Scientist: How can a nanobody grip a surface that mixes charged side chains, exposed backbone and greasy patches? That is the problem at this site on a VWA domain-containing protein from Treponema. Both chains are numbered sequentially, without an antibody scheme.

The target: MTKVLVVIDNSGSMFCLSKSDILESICRSIYLHEDIEADYYRWDTSITRIDYQNEELIKDVKGTANLGALVDFIEQQVVGNIILLTDGYIDGDKTDLNRILKENKEIKVRLVGVGADWNSVVSSQLFPPSFIAENKTWYIFNTLELDAALDSFLEV

The starting nanobody: QVQLVESGGGLVQAGGSLRLSCAASGFTFSGNNMAWYRQAPGKEREWVAAIHNGSGYARYADSVKGRFTISRDNAKNTVYLQMNSLKPEDTAVYYCNVLVEQPDGILKNYWGQGTQVTVSA

Colleague: Every structure and effect on binding here is computed, not measured. The binder's CDR3 lies along the target's strand at Ile47 to Arg49, while its other loops and framework meet the helix and loop from Asp72 to Val79. Each step mutates the incumbent, the best design so far.

Scientist: In which direction does N33F/Y57M/N109H push predicted binding?

Colleague: Downward. Binder Asn33 hydrogen-bonds to the target's Gln76 backbone, Tyr57 to its Glu106, and Asn109 to its Asp72 and Gln76. With all three replaced, no reliable pose emerges, and the blame cannot be divided.

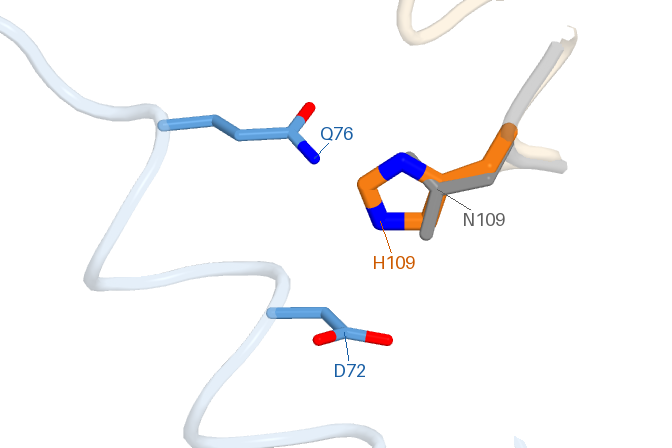
N109H overlaid on the earlier pose near target Asp72 and Gln76, with the old side chain gray, the new orange and target residues blue. Throughout, dashed lines are the polar contacts of just the one model drawn; the text counts only contacts that most of the models share.

Scientist: Rank I106F against the incumbent: which is predicted to bind more strongly?

Colleague: The incumbent. Binder Ile106 rests against target Thr48, whereas the variant cannot be placed with confidence. An aromatic ring may fit poorly beside that strand.

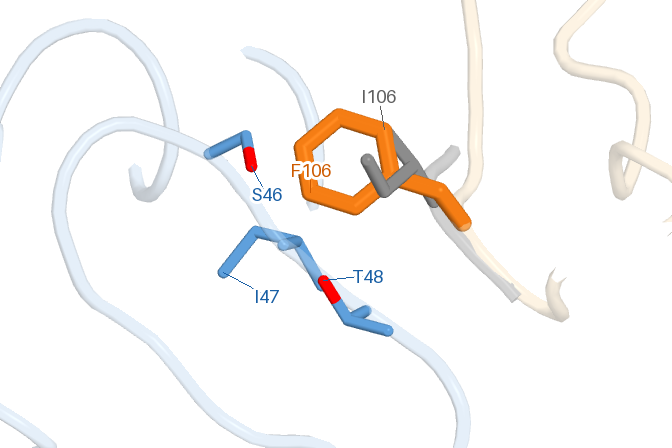
I106F overlaid on the earlier pose beside target Ser46, Ile47 and Thr48.

Scientist: Does Y57R tend to improve or spoil modelled binding?

Colleague: It tends to spoil it. Besides bonding to target Glu106, the binder's Tyr57 covers target Val78 and Val79. Arginine leaves the pose uncertain; perhaps its charge suits those valines poorly, despite the nearby acid.

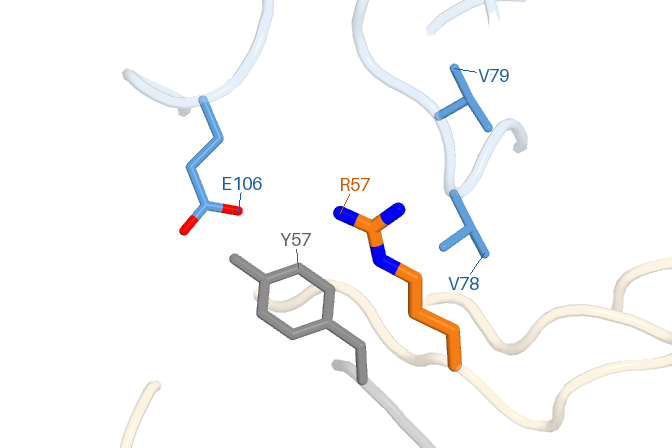
Y57R with target Val78, Val79 and Glu106.

Scientist: Does G105W raise, lower or preserve predicted binding?

Colleague: It lowers it. Binder Gly105 makes a backbone-to-backbone hydrogen bond with target Arg49. Tryptophan yields no trustworthy pose, possibly because this close approach needs glycine's small size or flexibility.

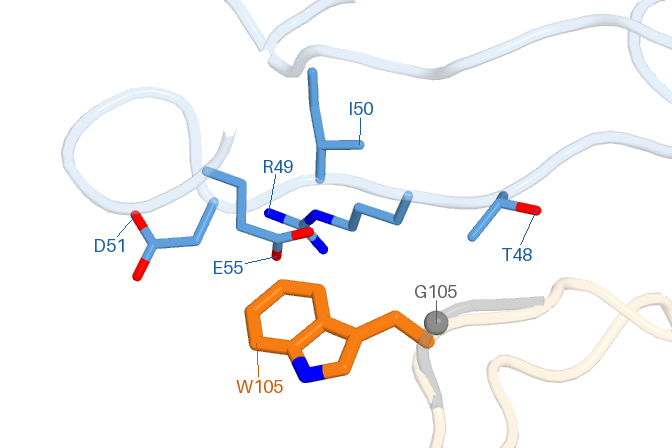
G105W with target Thr48, Arg49, Ile50, Asp51 and Glu55.

Scientist: Which way does H52I move binding?

Colleague: Downward, by prediction. The binder's His52 sits against target Val78, and with isoleucine the complex is uncertain. A flat ring may fit better here than a branched chain, however greasy.

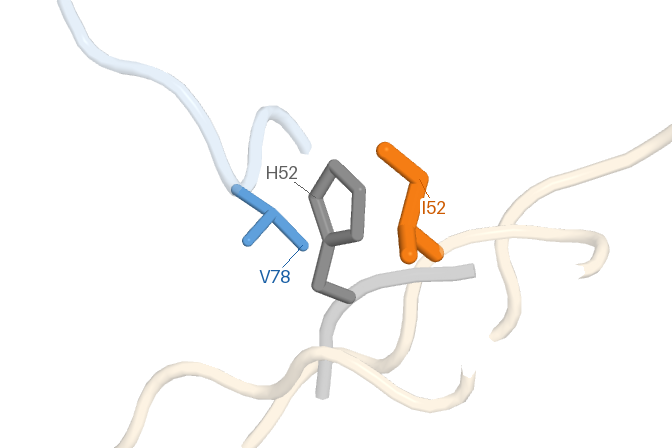
H52I beside target Val78.

Scientist: Which binds more strongly, Y57L or the incumbent?

Colleague: The variant appears stronger in the model and becomes the incumbent. Leucine gives up tyrosine's hydrogen bond and only grazes target Val78, but binder Arg59 now packs against target Ile107. The benefit may lie in letting a neighbor settle.

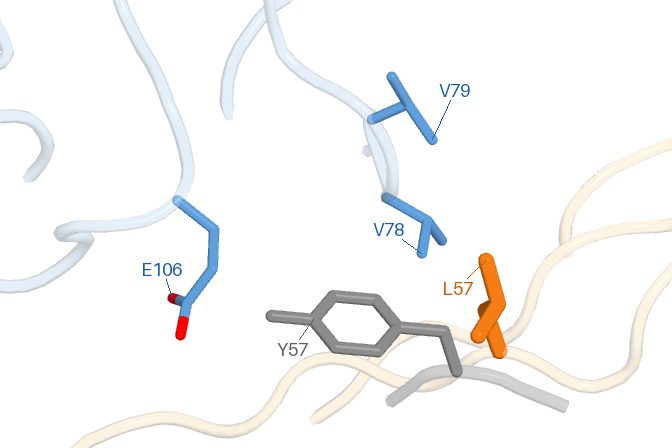
Y57L with target Val78, Val79 and Glu106.

Scientist: Is A50S/I51M/L107Y expected to help or harm binding?

Colleague: To harm it greatly. Binder Ala50 and Ile51 hardly reach the target, but Leu107 nestles against target Tyr41, Ile47 and Phe73 and pairs backbones with Ile47. The variant has no dependable pose. Crowding that hydrophobic patch is plausible, though no mutation is isolated.

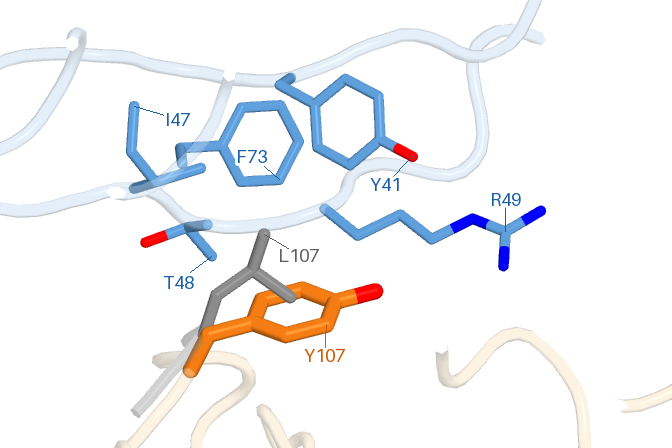
L107Y with target Tyr41, Ile47, Thr48, Arg49 and Phe73.

Scientist: Does N33W raise, lower or preserve computed binding?

Colleague: It lowers it sharply. In the incumbent, binder Asn33 just brushes target Gln76 and Val78, and tryptophan leaves the docking unresolved. Light contact evidently need not mean room for a large ring.

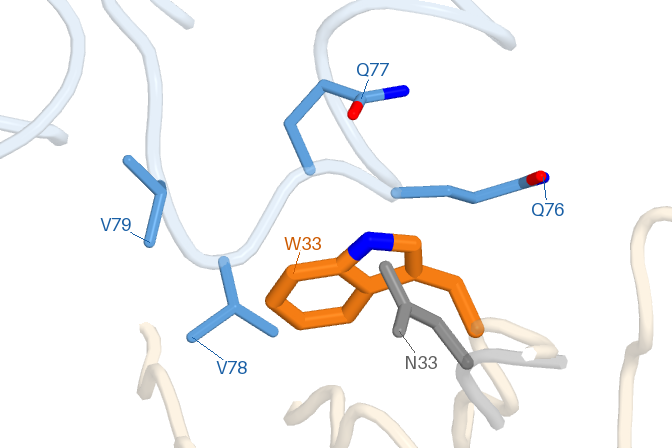
N33W overlaid on the earlier pose near target Gln76, Gln77, Val78 and Val79.

Scientist: Where does N33K/I51N/L107R send predicted binding?

Colleague: Far downward. The binder's Asn33 and Ile51 make only glancing contacts, while replacing Leu107 brings charge to the target's hydrophobic patch. That could be costly, but with three mutations and no credible pose, the cause stays open.

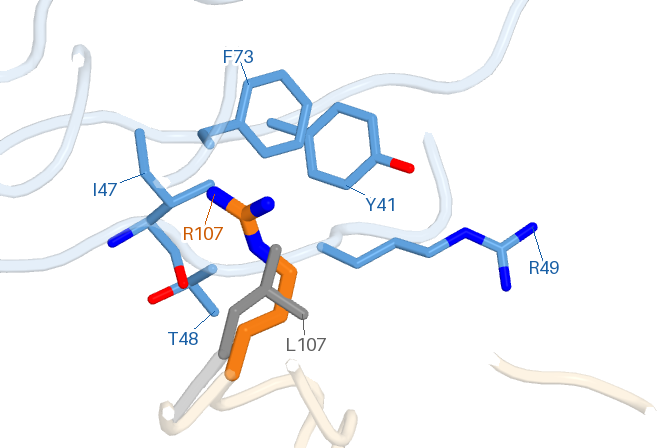
L107R overlaid on the earlier pose with target Tyr41, Ile47, Thr48, Arg49 and Phe73.

Scientist: How does I106E/N109P rank against the incumbent?

Colleague: It is predicted to bind more strongly, and both mutations carry forward. Binder Ile106 only skims the strand by now, whereas glutamate packs against target Ser46 and hydrogen-bonds to it. Proline forfeits Asn109's bonds to target Asp72 and Gln76. Elsewhere, binder Arg59 gains a bond to the target's Val78 backbone, and binder Leu99 leaves target Phe73. Neither mutation can take sole credit.

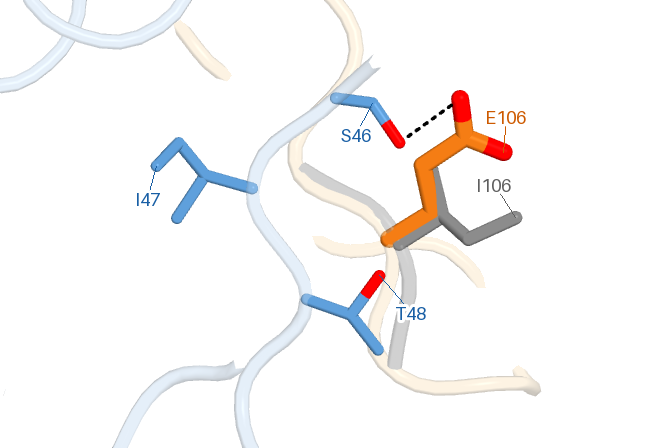
I106E with target Ser46, Ile47 and Thr48.

Scientist: Does G31E/N53H/D104S improve or spoil modelled binding?

Colleague: It improves it greatly, giving a new incumbent. Binder positions 31 and 53 have no stable target contact before or after, and 104 stays at the fringe of target Thr48 and Arg49. The two hydrogen bonds gained in the previous step even disappear. The contacts don't explain this result.

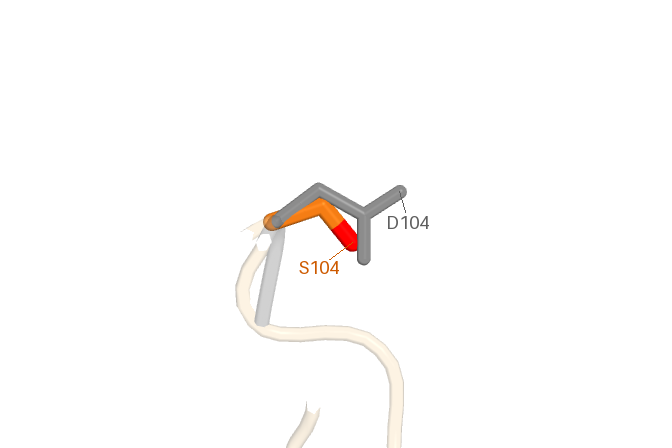
D104S, with no target residue close enough to draw.

Scientist: Does L57S raise, lower or preserve predicted binding?

Colleague: It lowers it. Binder Leu57 lightly touches target Val78 and Val79; serine grazes only Val78, although binder Arg59 regains its bond to that residue's backbone. Taken with tyrosine and arginine, this suggests that a medium-sized hydrophobic group suits the spot.

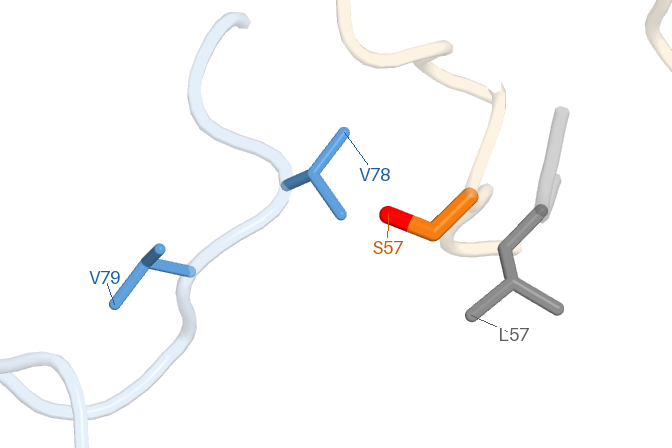
L57S with target Val78 and Val79.

Scientist: In which direction does G105D push binding?

Colleague: Steeply downward, in the prediction. The aspartate keeps glycine's backbone bond to target Arg49 and packs against that residue, and binder Glu106 recovers its bond to target Ser46. But the new carboxylate lies near target Glu55. Repulsion may contribute, as may losing glycine's flexibility, which would fit tryptophan too.

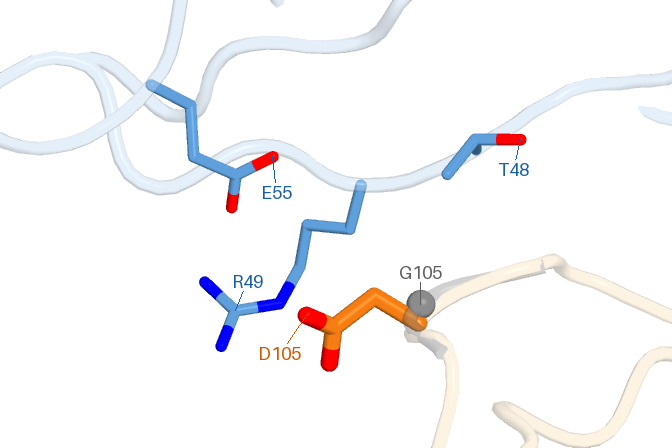
G105D with target Thr48, Arg49 and Glu55.

Scientist: Which is expected to bind more strongly, L99E or the incumbent?

Colleague: The incumbent, by a wide margin. Binder Leu99 leans on target Gln76, and glutamate gives no convincing pose. A partly buried charge near target Asp72 and Phe73 would probably be unwelcome.

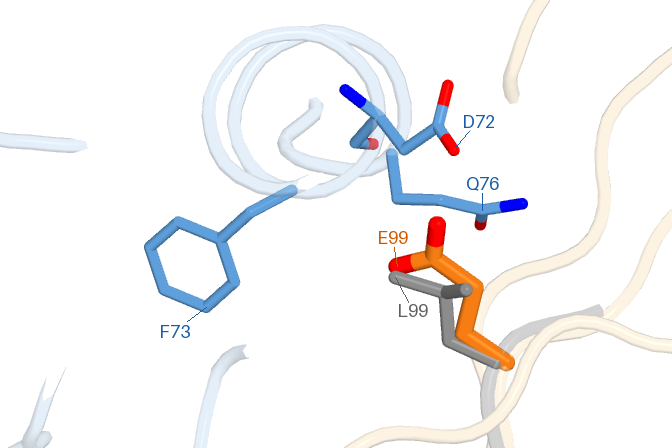
L99E overlaid on the earlier pose near target Asp72, Phe73 and Gln76.

Scientist: Does L99Y/S104G/L107I help or hurt predicted binding?

Colleague: It hurts it badly. On the binder, Tyr99 keeps leucine's contact with target Gln76 and adds packing and a hydrogen bond to target Asp72, while 104 remains peripheral. Ile107 retains the backbone bond to target Ile47 but stops packing against it. Binder Asn33 gains contact with target Val78, yet binder Trp47 and Arg59 lose bonds to the target's Glu75 backbone, and Arg59 to Ile74 as well. Together, the mutations may shift the binder off the helix.

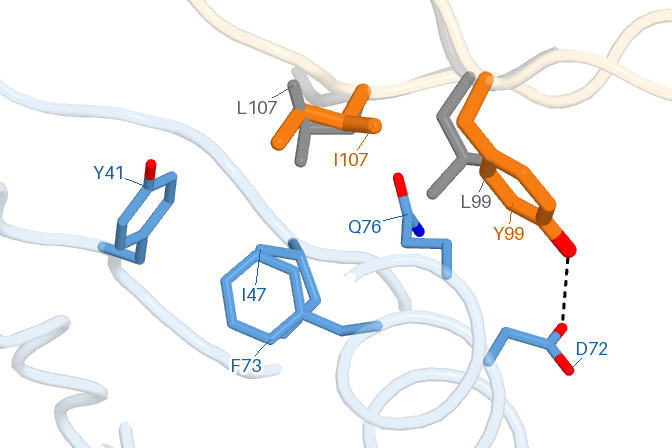
L107I and L99Y with target Tyr41, Ile47, Asp72, Phe73 and Gln76.

Scientist: Does A50P/L57Y/L107R raise, lower or preserve modelled binding?

Colleague: It lowers it substantially, and no pose is reliable. The binder trades Ala50, at the edge of target Glu75, Gln76 and Val78, for backbone-constraining proline. It also reverses the leucine mutation beside the target's valines and replaces Leu107's hydrophobic packing with a charged group. Any of these could contribute.

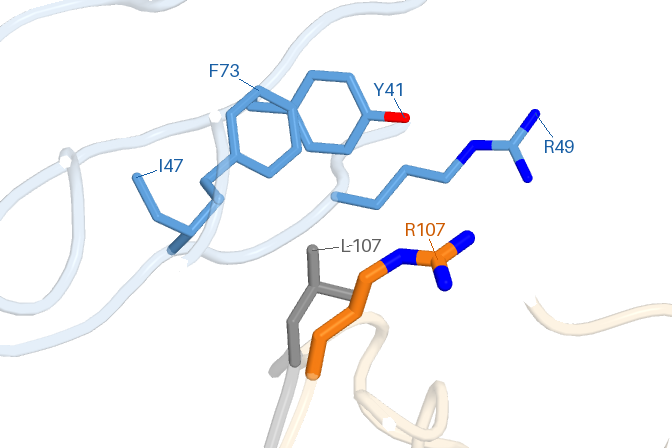
L107R overlaid on the earlier pose with target Tyr41, Ile47, Arg49 and Phe73.

Scientist: Which design is best overall?

Colleague: The one carrying G31E/N53H/Y57L/D104S/I106E/N109P. It is predicted to bind far more strongly than the start, with a confidently modelled interface.

Its sequence: QVQLVESGGGLVQAGGSLRLSCAASGFTFSENNMAWYRQAPGKEREWVAAIHHGSGLARYADSVKGRFTISRDNAKNTVYLQMNSLKPEDTAVYYCNVLVEQPSGELKPYWGQGTQVTVSA

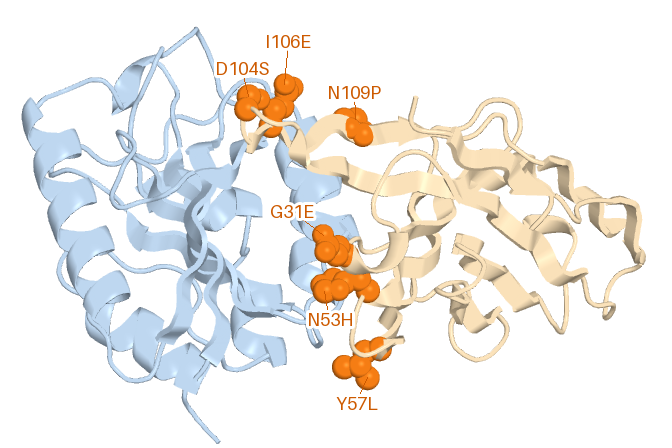
The final complex, target pale blue and binder pale orange, with side chains that differ from the start as orange spheres.

Scientist: So what does this target want from a binder?

Colleague: The predictions favor two anchors. Along the target's strand, the binder needs glycine at 105 for the backbone bond to Arg49, with its Glu101 supplying a salt bridge. Leucine at binder 107 covers the target's Tyr41, Ile47 and Phe73, although it is only ever replaced alongside other mutations.

Around the target's helix, binder Tyr37 and Trp47 hold Glu75, the small amides Asn33 and Asn97 bond to Gln76, and Leu99 packs against it. Binder Arg59 donates hydrogen bonds to the target's backbone at Ile74, Glu75 and Gln77. Beside the target's valines, the predictions prefer histidine at binder 52 and leucine at 57.

They disfavor large aromatics at binder 33, 105 and 106, and acids at 99 and 105. An extra hydrogen bond is no guarantee of a gain, and mutations with almost no target contact can matter greatly.